# Reading a nanobody interface, mutant by mutant

Target, a cyclophilin TM1367-like domain-containing protein from the TACK group: MGVDVAVPTSYRVRFELEGLGEAMGELVRIYAPRTVEALVRAMPIRGRAYPAEGYVYMQVPVSMGVEKPRREVEAGSIAYWPQARALCVYFKPFKPRQEVSLLGRVTENLEVFEGVKVGTPMLVKRVS

Starting nanobody: EVQLVESGGGLVQAGGSLRLSCVASGITIEFRLIAWYRQPPGNERDWVATILERGTNYADSVKGRFTVSRDNAKNTLYLQMNSLEPEDTATYYCWDFARQIWGQGTLVTVSS

Co-folded model of the target and the binder:
Amino acid sequence: MGVDVAVPTSYRVRFELEGLGEAMGELVRIYAPRTVEALVRAMPIRGRAYPAEGYVYMQVPVSMGVEKPRREVEAGSIAYWPQARALCVYFKPFKPRQEVSLLGRVTENLEVFEGVKVGTPMLVKRVS
Amino acid sequence: EVQLVESGGGLVQAGGSLRLSCVASGITIEFRLIAWYRQPPGNERDWVATILERGTNYADSVKGRFTVSRDNAKNTLYLQMNSLEPEDTATYYCWDFARQIWGQGTLVTVSS
């Protein structure tokens, strides 16, 4: 029975936003294998979330080049922007000016991100 | 209304230095991700540098020569450009990550 080397195809993560609530997401390895693995290894990630037009961003302690680049993301997308070393959660469709690495999607309570204010404390952690 | 206004461009000899300013209004730049881009004549805009919440990030072509900083009291982002080369000739723009908006640009010409 080969149980010893399976690398998960995805990681379930939780976003905890102080004063607002929680959201659930899924990071999918094949979208951006090196970036997803680096982020998961750095979890739990504590930082400050900042609102943007149609998305929220937080700097993360990983430095990666773009993987399988995208110039368009759907509402619910979780992405990484290399030039800013930022994790982005889009709650509206978006066409980034720069190429981003798509990492996954928010699976529950996407709406919580619409309430984020400048510097909202956020924790991102693996739950499975 | 959010505005970014660049200034400080001009003509400079190779090897010289220039300091660009980006004054923001309608937003507070403290804790904001703002970047410098440049557009060489006849080309697309290229990323130059980003000021991060903690630290900075630079394009390889400008590392060691350019420094980005901010002055929160003046709501202003700076780009200090040293050891300028003719290849640095471009219109320089600041760009706000959150709103995806550009300033009007400021022209830097580096003569050989």

The site lies mostly on the target's strands, which present the aromatic residues Y50, Y55, Y57 and W81 along with Q59, R85 and A86. A helical stretch, P82 to A84, and loop residues including E53, F94, R97 and V118 also contribute. Numbering runs sequentially along each chain and follows no antibody scheme.

Nothing here is measured: the structures and outcomes alike are computed. Every substitution is made in the binder, starting from the best design so far, which we call the baseline.

## 1. R99S

What happens when R99S shortens a CDR3 arginine to serine?

Prediction: Binding is expected to stay about the same. The arginine only grazes target E53 and the serine makes no lasting contact, so there seems little to lose. The baseline keeps R99.

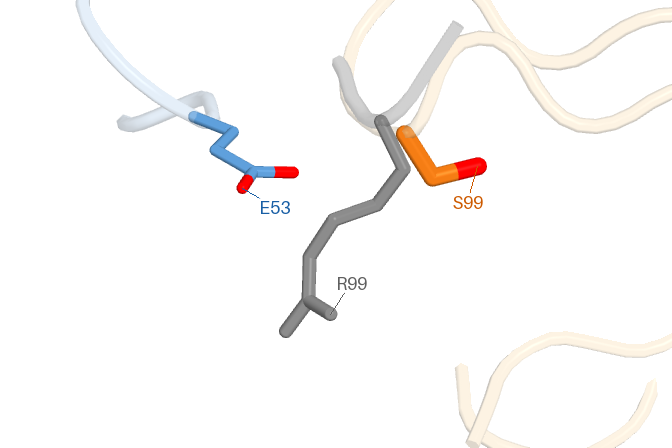
R99S near target E53, with the old side chain gray, the new one orange and the target blue. Here and below, any dashes link polar atoms that lie close in one sampled model; the text goes by what most predictions agree on, which may be fewer bonds.

## 2. F31Y and A98P

How does the binder respond to F31Y in CDR1 with A98P in CDR3?

Prediction: The calculation favors this mutant, which becomes the baseline. Y31 rests on target Y50 as phenylalanine did. P98 keeps alanine's contact with target A52 and its backbone hydrogen bond with target E53, and also reaches target Y57. Binder L33 picks up target A84. Proline may add nonpolar surface and stiffen the loop, but neither substitution can be credited alone.

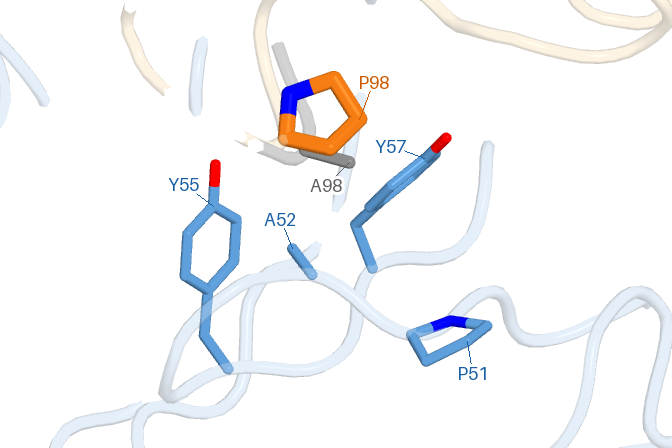
A98P among target P51, A52, Y55 and Y57.

## 3. F97I and P98V

What if F97I and P98V put two branched aliphatic side chains in CDR3?

Prediction: The mutant is predicted to bind far more weakly, and the baseline stands. Binder F97 lay against target Y55, Y57, W81 and C88, and P98 against target A52 and Y57. The mutant cannot be placed reliably on the target, suggesting that hydrophobicity alone is not enough here.

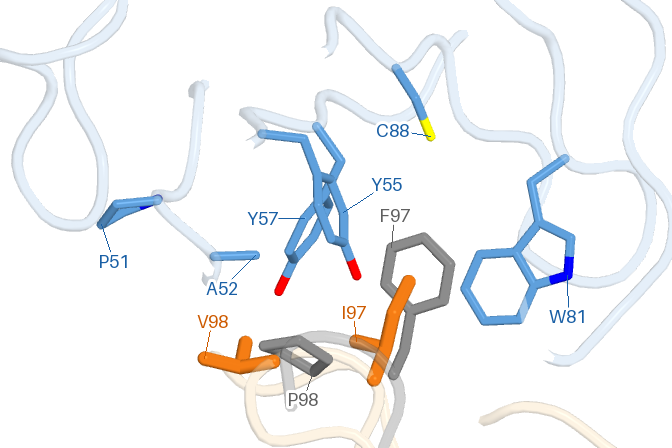
F97I and P98V with target P51, A52, Y55, Y57, W81 and C88.

## 4. R32A, L33V, L52E and E53W

What do you expect from R32A and L33V in CDR1, plus L52E and E53W in CDR2?

Prediction: The set is strongly disfavored by the calculation and is dropped. No trustworthy complex emerges. L52E puts a charge where leucine met target Q59 and A84, while E53W removes the side chain that hydrogen-bonded to target Y50. Either could be costly, as could the CDR1 changes.

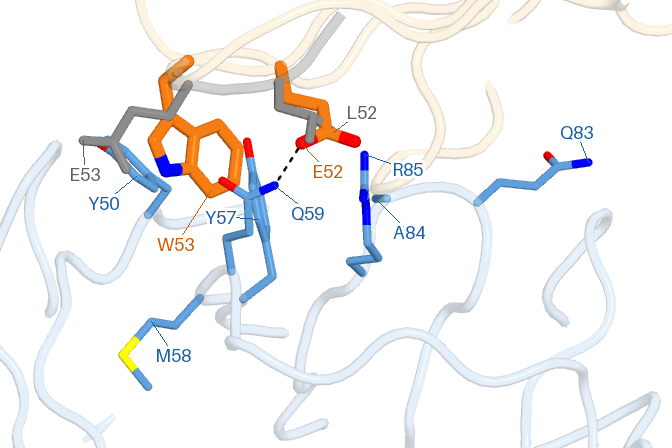
L52E and E53W with target Y50, Y57, M58, Q59 and A84.

## 5. L33A

Binder L33 leans on target Y57 and A84, so what does L33A do?

Prediction: It is predicted to strengthen binding, and A33 joins the baseline. Alanine gives up target A84 but still touches target Y57, and its backbone now hydrogen-bonds to that tyrosine. The smaller side chain probably lets the main chain approach more closely.

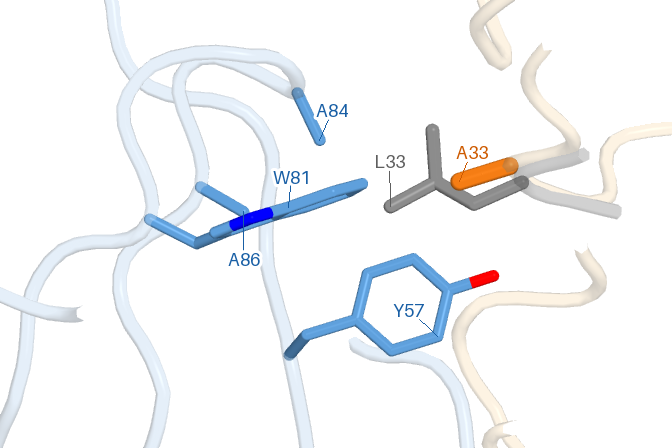
L33A beside target Y57, W81, A84 and A86.

## 6. Y31W, R54F, T56A and Q100H

Where do Y31W, R54F, T56A and Q100H, spread over all three CDRs, take us?

Prediction: Together they are predicted to diminish binding, so the baseline holds. W31 adds target V118 to its contact with target Y50, while binder positions 54 and 56 interact as before. H100 stays with target Y55 and F94 but loses glutamine's packing and hydrogen bonds with target R97. Other CDR3 contacts also slip, perhaps outweighing new hydrogen bonds from CDR2, though no single cause is isolated.

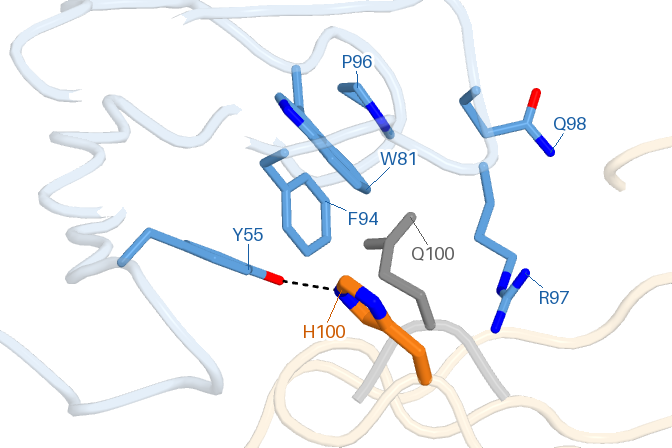
Q100H with target Y55, W81, F94, R97 and Q98.

## 7. L52F, T56E, F97N and P98T

How about L52F and T56E in CDR2, with F97N and P98T in CDR3?

Prediction: This mutant is predicted to bind more tightly, and all four substitutions enter the baseline. F52 keeps leucine's contacts with target Q59 and A84, extends to target Y50, Y57 and A86, and hydrogen-bonds through its backbone to target Q59. The backbone of E56 bonds to target R85.

CDR3 trades some packing for side-chain hydrogen bonds: N97 bonds to target Y55 while still touching target W81, and T98 bonds to target Y57. Elsewhere, binder Y31, A33 and Y37 gain packing, while T50, R54 and N57 lose hydrogen bonds. Tyrosines offer both a ring and a hydroxyl, which may be why this aromatic and polar mixture suits the site, but the credit belongs to the set.

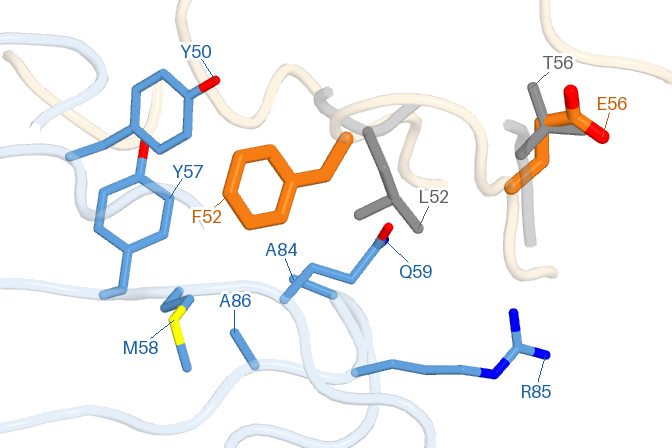
L52F and T56E with target Y50, Y57, Q59, A84, R85 and A86.

## 8. F52W

What follows when F52W enlarges that ring?

Prediction: The substitution is predicted to weaken binding sharply, and F52 stays. The calculation finds no convincing bound arrangement. Phenylalanine already sits among target Y50, Y57, Q59, A84 and A86, so the bulkier indole probably lacks room.

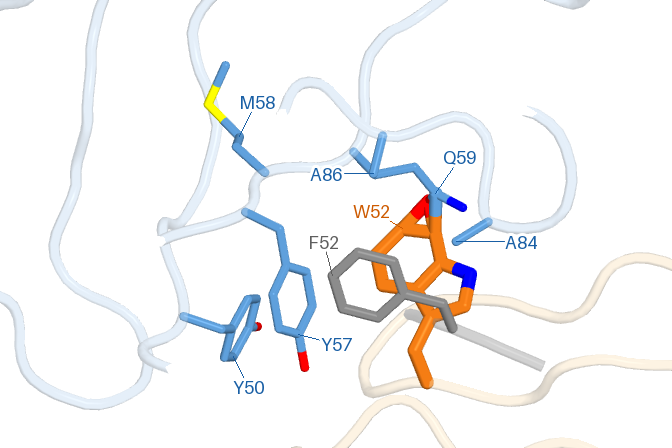
F52W among target Y50, Y57, M58, Q59, A84 and A86.

## 9. R32K

Does it matter if R32K swaps one positive side chain for another in CDR1?

Prediction: The calculation strongly disfavors it, and R32 is retained. Both residues merely brush target Y57, so their own contacts do not explain the result. Binder F52, however, loses target Y50 and Y57 and its bond to target Q59, even as backbone bonds form elsewhere. Arginine may support the loop arrangement indirectly.

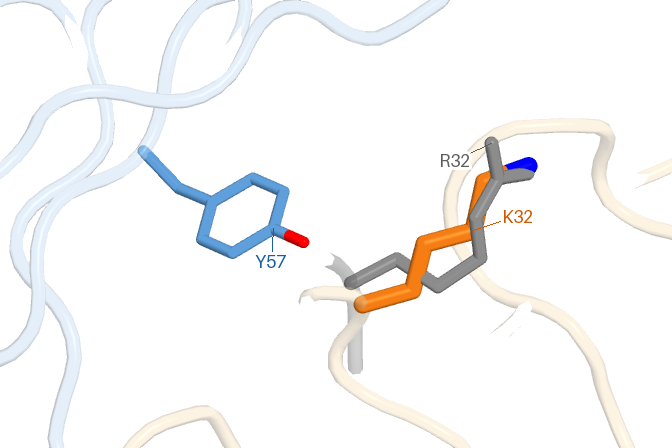
R32K next to target Y57.

## 10. T98E

What does T98E, an acidic substitution in CDR3, bring?

Prediction: It is predicted to diminish binding greatly, leaving the baseline unchanged. Threonine hydrogen-bonded to target Y57, whereas the mutant has no dependable placement. Glutamate may be too long, or be repelled by nearby target E53.

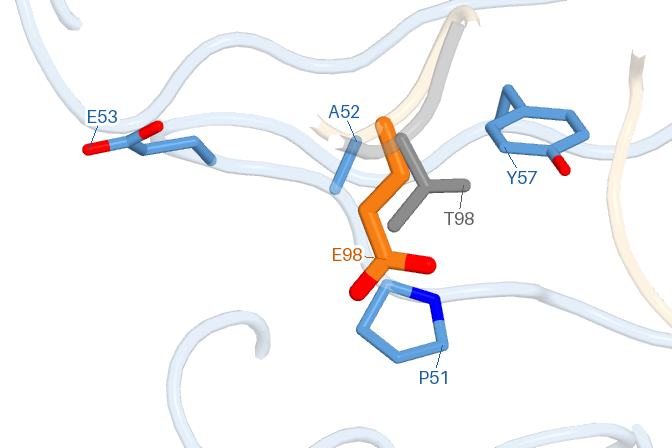
T98E with target P51, A52, E53 and Y57.

## 11. N57E

And if N57E places a glutamate in CDR2, near target R85?

Prediction: Much weaker binding is predicted, so binder N57 remains. The asparagine lies against target R85 and hydrogen-bonds both to it and to the backbone of target P82. Glutamate cannot donate a hydrogen bond to a backbone carbonyl, which may matter more than charge attraction. The mutant complex is too uncertain to check this.

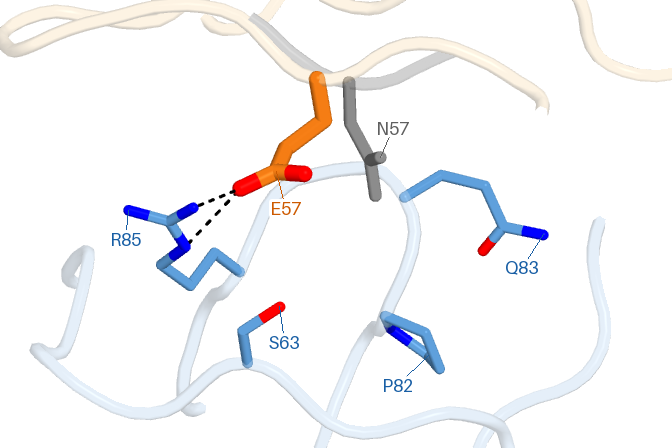
N57E near target S63, P82, Q83 and R85.

## 12. F52M and Q100F

How does the design fare when F52M removes a ring from CDR2 and Q100F adds one to CDR3?

Prediction: The pair is heavily disfavored by the calculation and is not kept. M52 touches target Q59, A84 and R85 but misses the tyrosines that phenylalanine reached. F100 loses glutamine's contact with target F94, and binder T98 loses its bond to target Y57. Both substitutions may contribute.

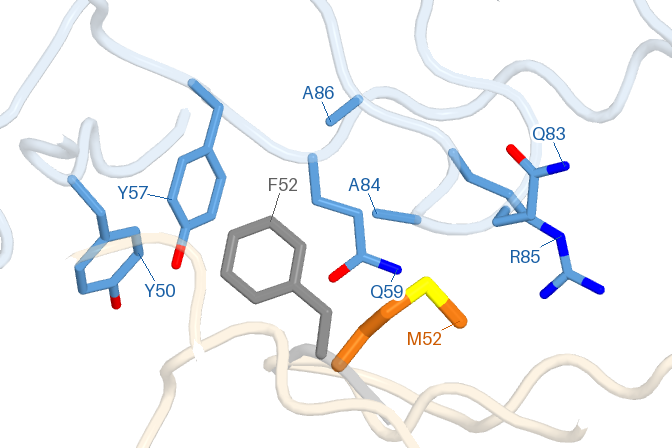
F52M with target Y50, Y57, Q59, A84, R85 and A86.

## 13. T28I, Y31F, N97F and T98G

What if Y31F and N97F restore two starting residues, alongside T28I and T98G?

Prediction: This mutant is predicted to bind far more weakly, and the baseline stands. Binder position 28 stays off the target, and F31 touches target Y50 and V118. F97 meets target W81 and A84, but the side-chain hydrogen bonds from binder positions 97 and 98 vanish, and binder A33 loses target Y57. A looser hold on that tyrosine is one plausible cause.

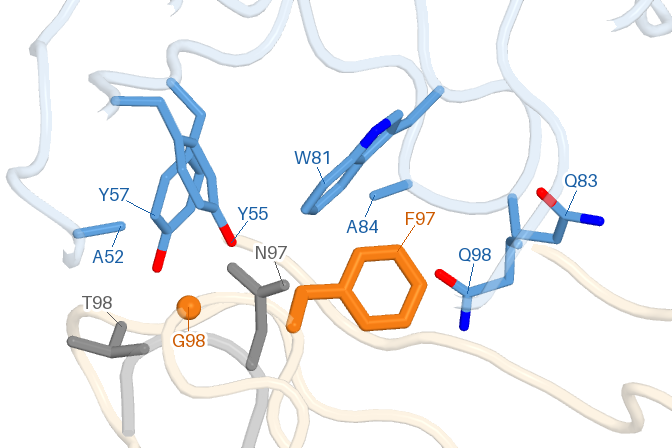
N97F and T98G with target A52, Y55, Y57, W81 and A84.

## 14. W95Q

What is the effect of W95Q at the base of CDR3?

Prediction: It is predicted to weaken binding severely, so W95 is kept. Tryptophan lies against target R97, and with glutamine no credible complex is found. A broad aromatic face suits arginine, and a small amide probably cannot replace it.

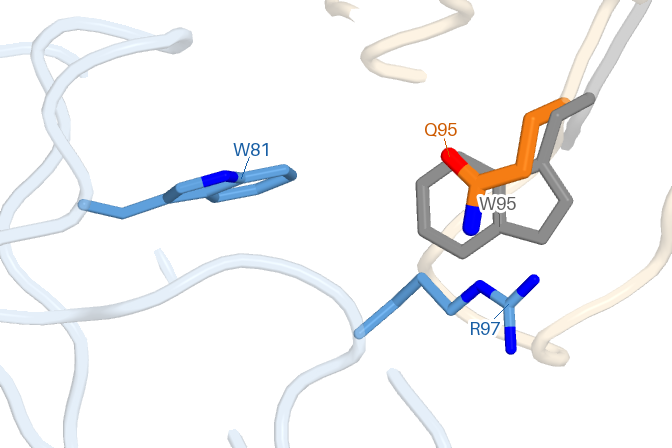
W95Q beside target W81 and R97.

## 15. Y31F and F52Y

Suppose Y31F removes one hydroxyl and F52Y adds another: what then?

Prediction: The calculation strongly disfavors the pair, and neither is carried forward. Binder Y31 touched target V118 and F52 sat against target Y50 and Y57, but the mutant's position is unresolved. Since earlier designs dock with F31, suspicion falls on a crowded or buried hydroxyl at 52, though this is not isolated.

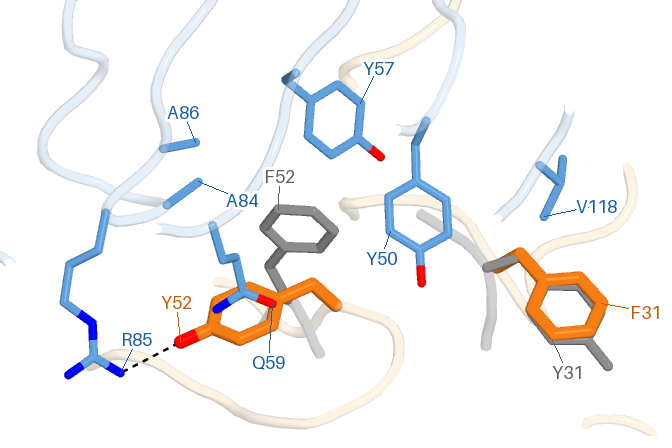
Y31F and F52Y with target Y50, Y57, Q59, A84, A86 and V118.

## 16. Y31W and E56D

What comes of a larger ring, Y31W, with a shorter acid, E56D?

Prediction: The pair is predicted to boost binding and becomes the baseline. W31 rests on target Y50 where tyrosine touched target V118, and D56 keeps the backbone bond to target R85. Binder F52 gains target M58, N57 bonds to the backbone of target Q83, and R99 forms a salt bridge with target E53, although T98 loses its bond to target Y57. The interface appears to resettle, and either substitution could be responsible.

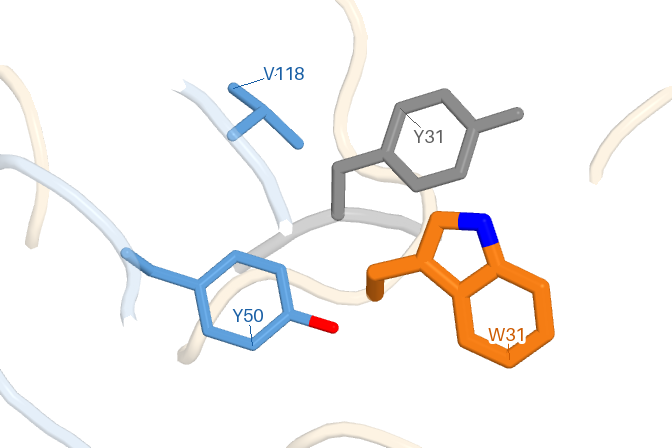
Y31W near target Y50 and V118.

## 17. R32N and T50S

How do two smaller side chains, R32N in CDR1 and T50S in CDR2, play out?

Prediction: They are predicted to diminish binding steeply, and the baseline is unchanged. Binder T50 sat against target Q83 and A84, whereas serine, lacking the methyl group, only skims Q83. N32 hardly meets the target, much like arginine, and W31 gains target V118. The lost packing may matter, but R32K suggests that replacing the arginine could be costly by itself.

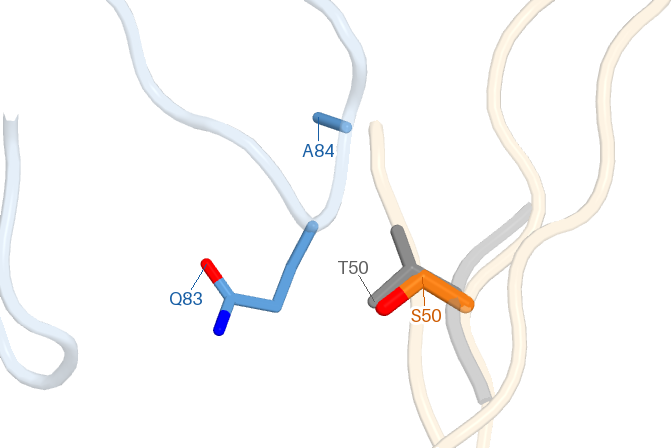
T50S beside target Q83 and A84.

## What this target wants from a binder

The best design is mutant 16, predicted to bind far more tightly than the start, with a confidently modelled interface. Its net substitutions are F31W, L33A, L52F, T56D, F97N and A98T.

Final nanobody: EVQLVESGGGLVQAGGSLRLSCVASGITIEWRAIAWYRQPPGNERDWVATIFERGDNYADSVKGRFTVSRDNAKNTLYLQMNSLEPEDTATYYCWDNTRQIWGQGTLVTVSS

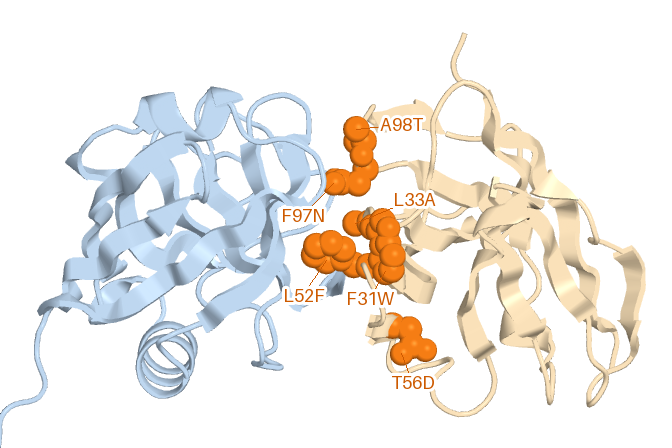
The final complex, with the target pale blue, the binder pale orange and side chains that differ from the start as orange spheres.

The predictions favor a binder fitted around the target's tyrosines. Phenylalanine at binder position 52 spans target Y50, Y57 and their neighbors, a small alanine at 33 allows a backbone bond to target Y57, and an aromatic residue at 31 covers target Y50. Compact, neutral polar residues at binder positions 97 and 98 and an acid at 56 are favored too, although only as parts of combined changes.

Around this core, the predictions favor keeping binder W95 against target R97, the amide of binder N57 at the backbone of target P82 and Q83, and binder R32 despite its scant direct contact. Binder T50 and Q100 also look worth keeping, on less direct evidence.

The clearest things to avoid in the binder, each disfavored on its own, are tryptophan at 52, glutamate at 57 or 98, glutamine at 95 and even the seemingly conservative lysine at 32.